Engineer: The binder covers a patch of loops and strands where hydrophobic side chains lie among charged ones. The target is a DUF2147 domain-containing protein from Sphingomonadales, and the binder is a helical minibinder.

Target: MTLARITIALTLLFTASTSTATAAGNKSQGVWKNPSGSVHVRAEPCGKFMCGVVVWANDKAIADAKKGSNKPLVGSSLFRDFKVVKDGVWRGRVFVPDIGKTFSGTITVLDENRLEGKGCLLGGIGCRSQIWTRISA

Starting binder: ESETDRRIREFAELLERLIREGNPKAEDFYELLAEAVEQAPEELRRKYGPVLEEKRRMLEEAAQ

Co-folded model of the target and the binder:
Amino acid sequence: MTLARITIALTLLFTASTSTATAAGNKSQGVWKNPSGSVHVRAEPCGKFMCGVVVWANDKAIADAKKGSNKPLVGSSLFRDFKVVKDGVWRGRVFVPDIGKTFSGTITVLDENRLEGKGCLLGGIGCRSQIWTRISA
Amino acid sequence: ESETDRRIREFAELLERLIREGNPKAEDFYELLAEAVEQAPEELRRKYGPVLEEKRRMLEEAAQ
């Protein structure tokens, strides 16, 4: 009488994670360029937040960033941990490569193609803002 | 030291570094910090008014 050994083959099924995200359509997501067009940032989910990563920069922007940091500008996170605070408005932190520091920031989507990025020293005081324009979704 | 007081102190330290290093954003950062202090509570305006005057002088000297 032969003992049959049953070998259980463990098949790993990788189902595409189609759903663990996220409210439909975050207005801030996509690729945005700064006013001069010298830097392109992809705004994308990062955990429960929205972040912005430099995907392209011109030579001048790269050289200017080296004045404040030895790290490559392309691949840098400029928008950090932005959380929605009301419809069309996010709050988080902005990294400024030219001086190597982060500040409190607000992102406001003005319409489908315009995003206001605003940085302040003291919660709405000592502020500077820029209008970023959409390149892609 | 309040949170606002601490932030202003740290920003003044950053500004001094930017001035000493000849960073081209130093003057713009000075103006931003001065605007923030001007709108701060009176106690902090009194404390940081002289500090900002010193930083302005340093900027003027660095520009010579």

Analyst: The complexes are computed models, so every outcome is a prediction rather than a measurement. The binder has 64 residues, and any higher residue number belongs to the target.

Engineer: What does Asn23→Arg do? This binder loop residue hydrogen-bonds to the backbone of target Asp98.

Analyst: The variant is inferior to the start by the score. Arginine keeps that bond and reaches target Lys67, but binder Pro24 loses Lys67, Arg17 loses Ile99 and Phe29 loses Phe103. The longer side chain may unsettle the surrounding fit.

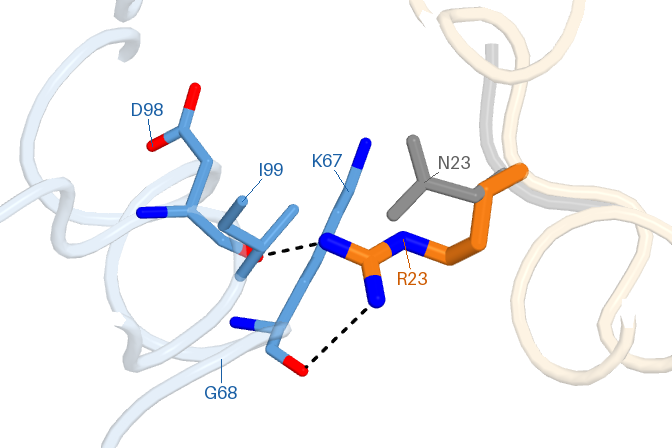
Asn23→Arg near target Lys67 and Asp98, with the old binder overlaid on the new pose, the old side chain gray, the new orange and target residues blue. The close-ups each come from a single predicted structure, whose polar contacts are dashed; only those that persist from model to model count as bonds in the text.

Engineer: And Ala40→Gln, at a loop position with no stable target contact?

Analyst: It is superior by the score and becomes the current lead. Glutamine grazes target Leu122 and Ile125, perhaps extending the covered surface, though such light contact explains little.

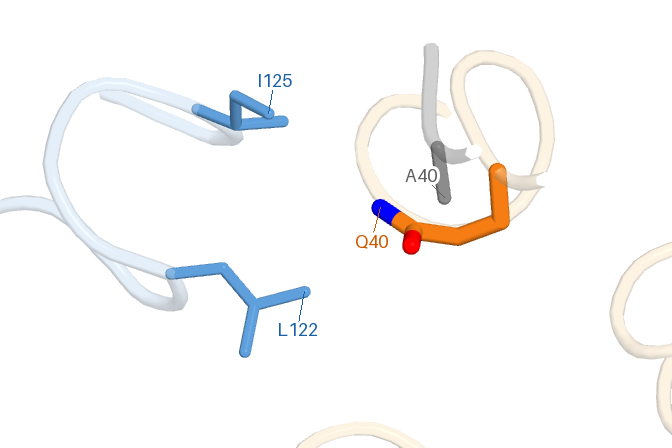
Ala40→Gln beside target Leu122 and Ile125.

Engineer: Ala36, in helix 2, rests on target Leu122. What about Ala36→Phe?

Analyst: By the score, it is inferior to the current lead. The ring meets Leu122 and Ile125, but binder Ile8, Phe11 and Leu33 lose hydrophobic contacts. Its bulk probably props them away from the target.

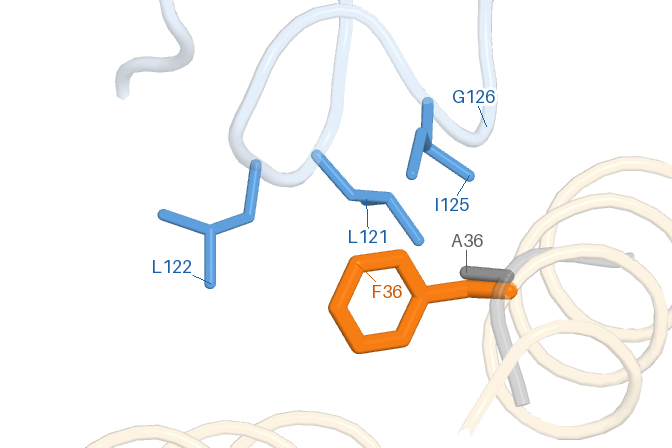
Ala36→Phe with target Leu121, Leu122 and Ile125.

Engineer: How does Asp28→Val fare? That helix 2 aspartate forms a salt bridge with target Arg128.

Analyst: It scores about level and is not kept. Valine only brushes Arg128, while binder Leu14 gains Ile99 and Lys25 gains Val96, which may offset the missing bridge.

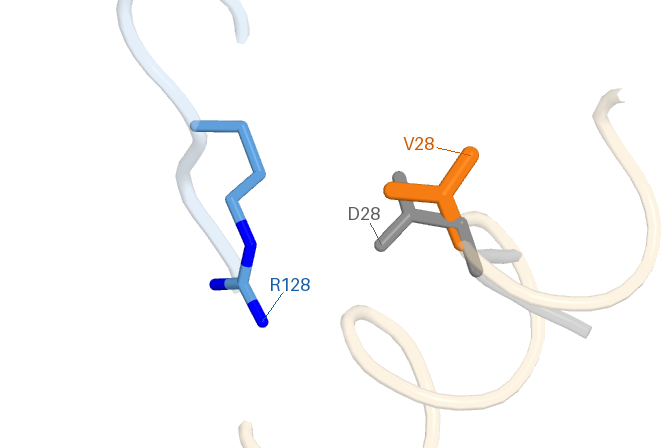
Asp28→Val beside target Arg128.

Engineer: Take Leu14→Ala/Glu43→Pro. Leu14, in helix 1, lies against target Lys101, while Glu43, in helix 3, has no lasting target contact.

Analyst: The score is essentially unchanged, so the current lead stays. Ala14 touches Ile99 and Pro43 remains unengaged. Binder Arg7 gains a backbone hydrogen bond to Thr102 as Asn23 loses its own to Asp98, so gains and losses may cancel.

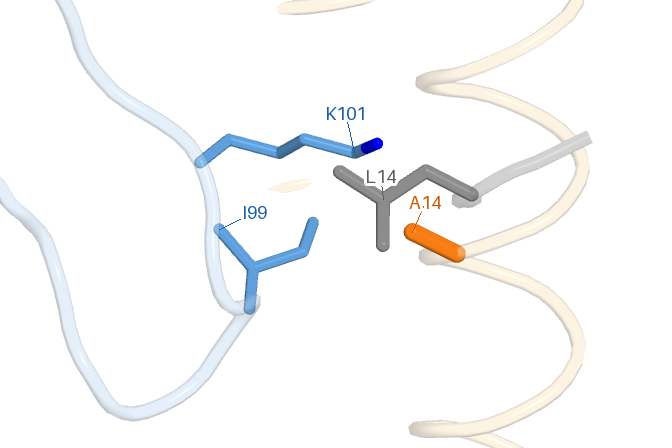
Leu14→Ala with target Ile99 and Lys101.

Engineer: What of Leu18→Met/Leu32→Asp? Leu18, in helix 1, contacts target Ile99, and Leu32, in helix 2, covers Leu121, Gly126, Cys127 and Arg128.

Analyst: That variant is far inferior by the score, and the binder cannot be placed reliably. Burying a carboxylate against Leu121 would plausibly be costly, but neither substitution is tested alone.

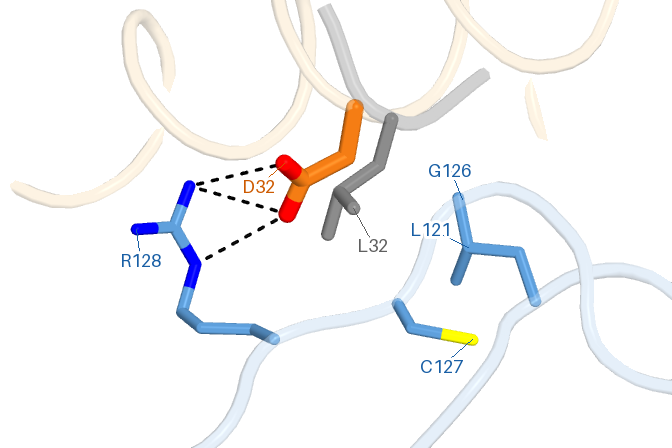
Leu32→Asp with target Leu121, Gly126, Cys127 and Arg128.

Engineer: And Arg7→Asp/Phe29→Leu? Arg7, in helix 1, bonds to the target's Leu121 backbone and leans on Leu122. Phe29, in helix 2, contacts Phe103 and Leu121.

Analyst: The pair scores as inferior. Asp7 loses the hydrogen bond and merely skims Leu122, while Leu29 retains only Leu121. Both are shorter, so lost reach at either position could be responsible.

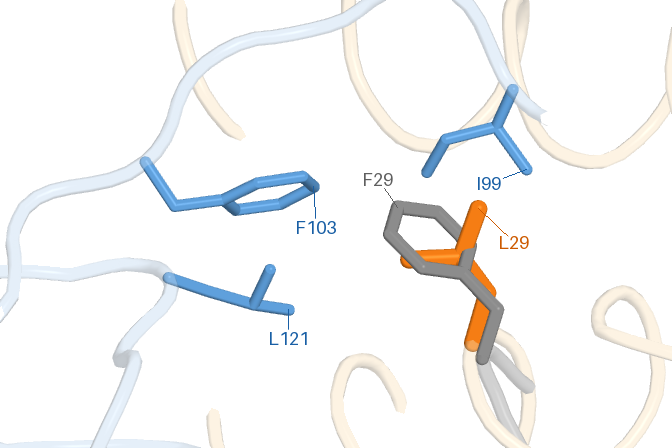
Phe29→Leu among target Ile99, Phe103 and Leu121.

Engineer: What happens with Leu18→Ser/Glu31→Asn? Leu18 sits on target Ile99, and Glu31, in helix 2, just reaches Arg128.

Analyst: By the score, it is far inferior. Asn31 still grazes Arg128, but Ser18 holds nothing, and binder Arg17 and Lys25 also lose Ile99, although Leu14 and Phe29 pick it up. Small, polar serine probably covers Ile99 poorly, but the charge lost at 31 may matter too.

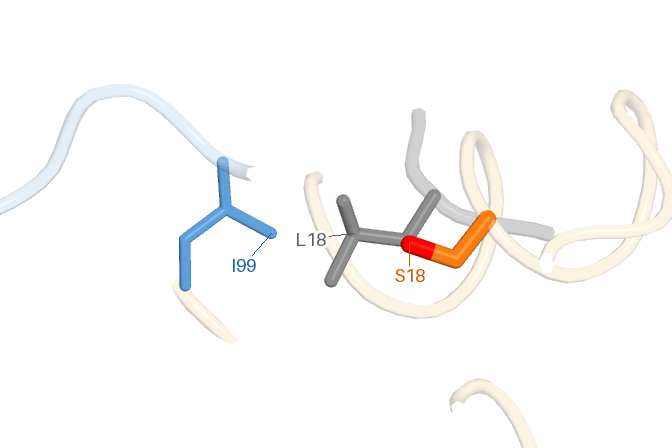
Leu18→Ser beside target Ile99.

Engineer: Consider Phe11→Gln/Gln39→Phe. Phe11, in helix 1, contacts target Phe103, Leu121 and Leu122, and Gln39, in helix 2, meets Ile125.

Analyst: This is inferior by the score. Gln11 touches Leu121 and bonds to its backbone but gives up Phe103 and Leu122. Phe39 stays on Ile125, and binder Asp28 loses its salt bridge. Either substitution could carry the cost.

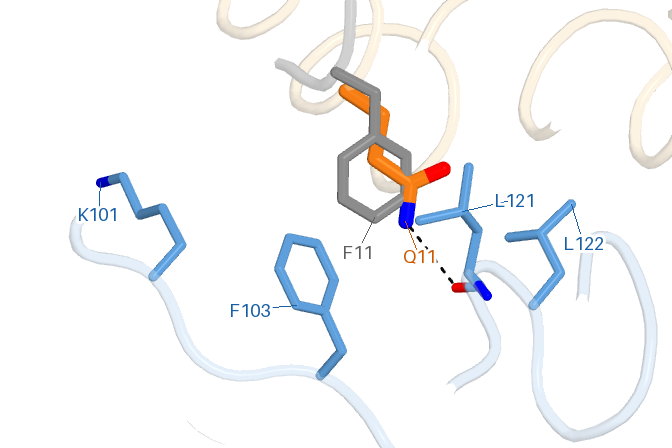
Phe11→Gln with target Lys101, Phe103, Leu121 and Leu122.

Engineer: And Arg17→Ser/Leu18→Phe? Both helix 1 residues engage target Ile99, the arginine by hydrogen-bonding to its backbone.

Analyst: The score puts it as far inferior. Ser17 lets go, and although Phe18 still meets Ile99, the binder shifts and its Asn23 and Lys25 lose Asp98. The missing bond or the larger ring may dislodge it from this target loop.

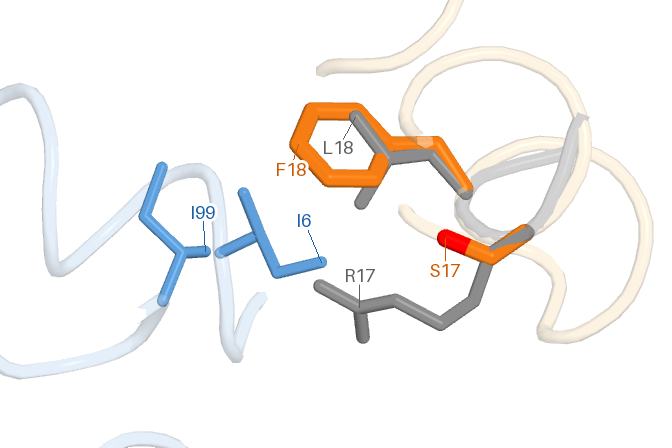
Arg17→Ser/Leu18→Phe near target Ile6 and Ile99, with the old binder overlaid on the new pose.

Engineer: What about Leu32→Ile/Gln39→His? Leu32 spans target Leu121 and Gly126 through Arg128, and Gln39 lies against Ile125.

Analyst: Superior by the score, it becomes the current lead, with Gln40 retained. Ile32 keeps those partners except Cys127, and His39 stays on Ile125. Binder Glu35 gains a bond to the Gly126 backbone, while Phe29 trades Leu121 for Ile99. Helix 2 may seat better, though the credit cannot be divided.

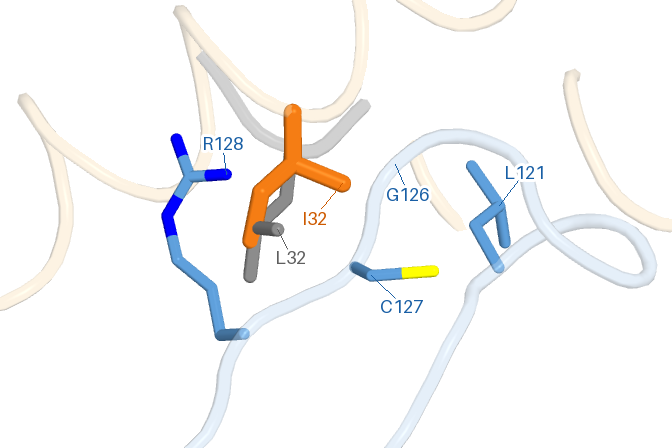
Leu32→Ile with target Leu121, Gly126, Cys127 and Arg128.

Engineer: How does Ala36→Val do, where alanine touches target Leu122?

Analyst: It roughly ties and is not carried forward. Valine adds Leu121 and Ile125, but binder Glu35 loses Gly126. There seems to be room for valine, though not for the earlier phenylalanine.

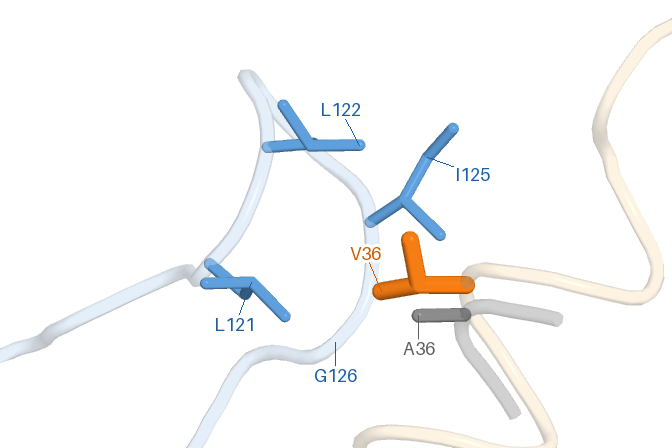
Ala36→Val among target Leu121, Leu122, Ile125 and Gly126.

Engineer: And Ile8→Val/Leu14→Phe? These helix 1 residues contact target Leu122 and Lys101, respectively.

Analyst: The variant is inferior by the score. Val8 hardly reaches Leu122, and Phe14 moves to Ile99, which binder Arg17 and Leu18 lose. Glu10 gains a bridge to Lys101, but Arg7 nears the similarly charged Arg93. Thinner packing, crowding or repulsion could each contribute.

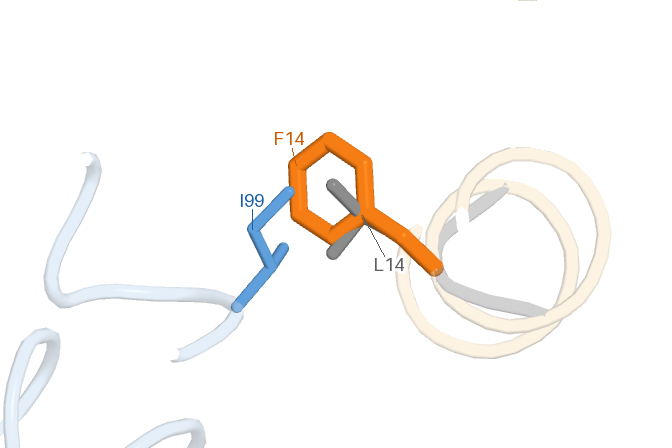
Leu14→Phe near target Ile99, with the old binder overlaid on the new pose.

Engineer: Phe11 now lies against target Phe103 and Leu121. What does Phe11→Asp do?

Analyst: It is superior by the score and joins the current lead. Aspartate keeps Leu121 and forms a salt bridge with Lys101. Binder Arg7 regains its bond to the Leu121 backbone, and Phe29 adds Lys101 and Leu121, though Arg17 loses Ile99. Pairing with the lysine appears worth more than a ring here, perhaps because Phe29 covers the hydrophobic surface.

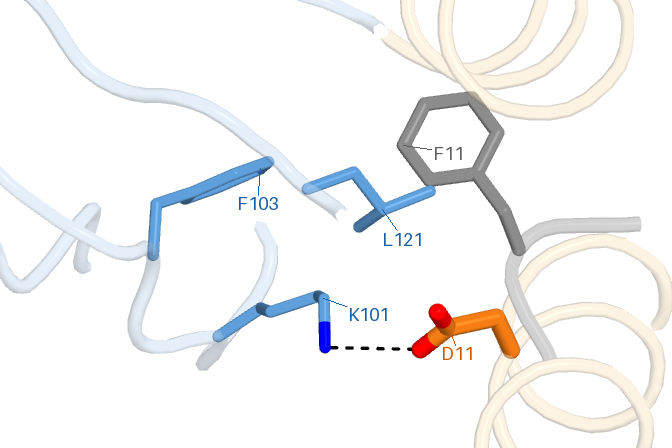
Phe11→Asp with target Lys101, Phe103 and Leu121.

Engineer: And Met58→Leu, in helix 3, where methionine has no regular target partner?

Analyst: The score is about the same, so methionine stays. Leucine finds no partner either, which suggests this position lies outside the interface.

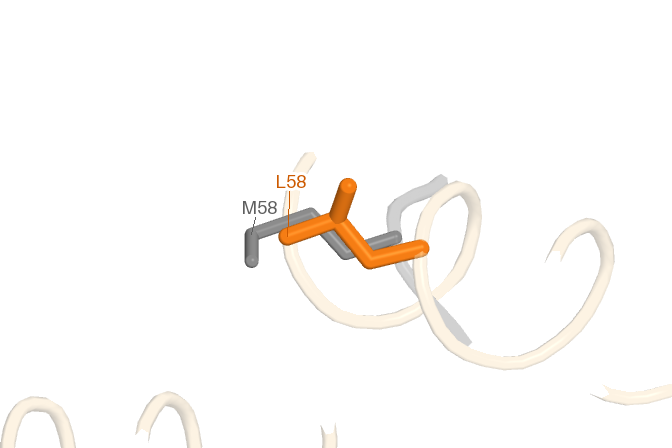
Met58→Leu, with no target residue near enough to draw.

Engineer: What about Thr4→Glu/Leu14→Ala? In helix 1, Thr4 skims target Leu122 and Leu14 rests on Lys101.

Analyst: It is far inferior by the score, with no dependable pose to inspect. Ala14 is tolerated in the earlier pairing, so Glu4 may be at fault, or Leu14 may matter more now that Asp11 pairs with Lys101.

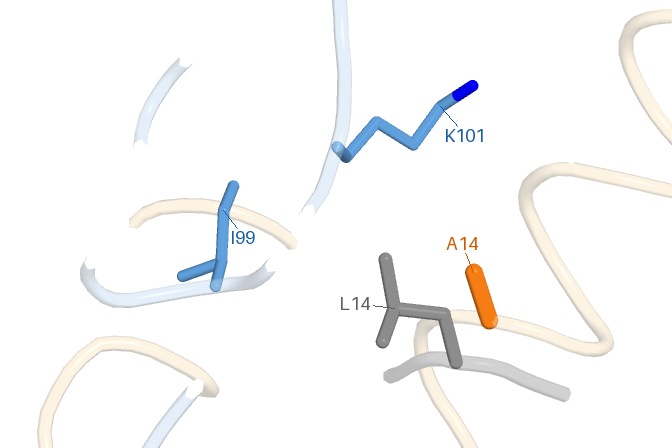
Leu14→Ala near target Ile99 and Lys101.

Engineer: Asp11 bridges to target Lys101 and touches Leu121. How does Asp11→Tyr fare?

Analyst: It comes out inferior by the score. Tyrosine contacts Phe103 and Leu121 and bonds to the Leu121 backbone, but the Lys101 bridge goes, as do binder Arg7's hydrogen bond and Glu31's bridge to Arg128. Charge pairing again seems to outweigh aromatic packing.

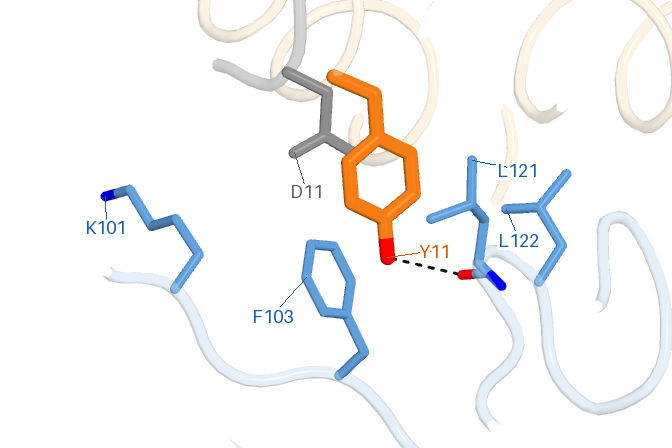
Asp11→Tyr with target Lys101, Phe103 and Leu121.

Engineer: And Asp11→Phe/Leu18→Met, changing partners of target Lys101 and Ile99?

Analyst: By the score, that is inferior. Phe11 contacts Phe103 and Leu121, Met18 has no settled contact, and binder Arg7 and Asn23 lose their hydrogen bonds. Undoing the aspartate probably contributes, which leaves methionine's share uncertain.

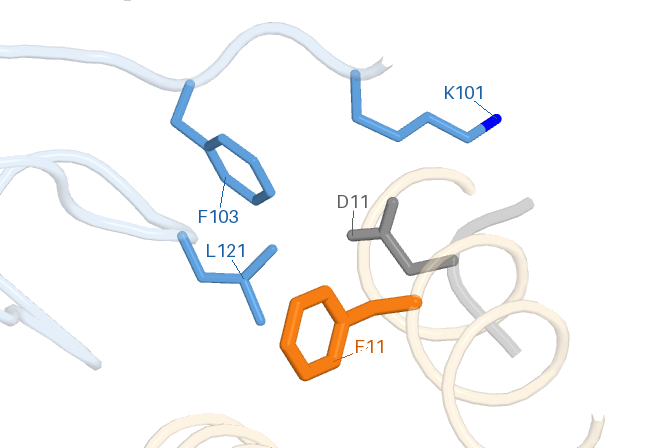
Asp11→Phe beside target Lys101, Phe103 and Leu121.

Engineer: What of Glu35→Arg/Gln40→Ser? Glu35, in helix 2, touches target Gly126 and bridges to Arg128, while Gln40 grazes Leu122.

Analyst: The variant is far inferior by the score, and its placement is uncertain. Arginine facing Arg128 would likely turn attraction into repulsion, though losing Gln40 may also hurt.

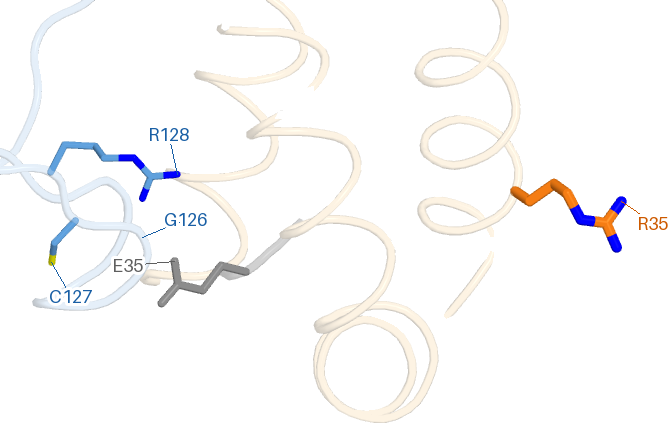
Glu35→Arg near target Gly126, Cys127 and Arg128, with the variant overlaid on the earlier design's pose.

Engineer: Which design is best overall?

Analyst: The current lead, carrying Phe11→Asp/Leu32→Ile/Gln39→His/Ala40→Gln. It is far superior to the start by the score, and its interface is predicted with confidence.

Its sequence: ESETDRRIREDAELLERLIREGNPKAEDFYEILAEAVEHQPEELRRKYGPVLEEKRRMLEEAAQ

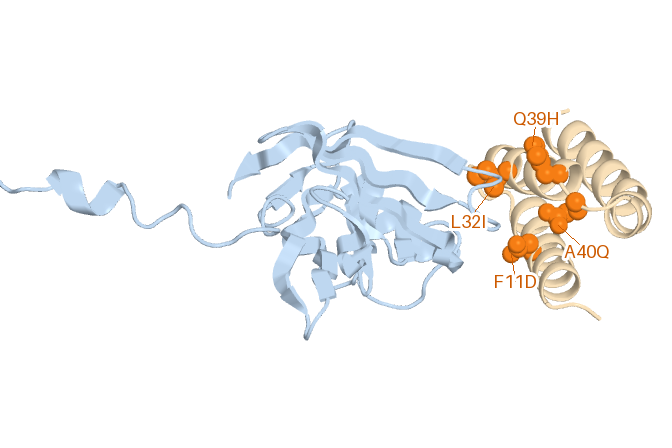
The final complex, with the target pale blue, the binder pale orange and side chains that differ from the start as orange spheres.

Engineer: So what does this target want from a binder?

Analyst: The predictions favor hydrophobic cover bordered by complementary charges. On the binder, Leu18 covers Ile99, Phe29 spans Ile99, Phe103 and Leu121, Ile32 and Leu33 meet Leu121, and Ile8 and a small residue at 36 meet Leu122. His39 lies on Ile125, and glutamine is preferred to alanine at 40.

For the target's charges, they favor Asp11 facing Lys101 with Leu14 alongside, Lys25 facing Asp98, and acids at 28, 31 and 35 around Arg128, although Asp28 appears replaceable. Binder Arg7 and Asn23 supply hydrogen bonds to the target backbone.

They disfavor arginine at 23, phenylalanine at 36 and a ring in place of Asp11. On the less certain evidence of paired substitutions, they also argue against replacing Leu18, burying an acid at 32 or putting a positive charge at 35.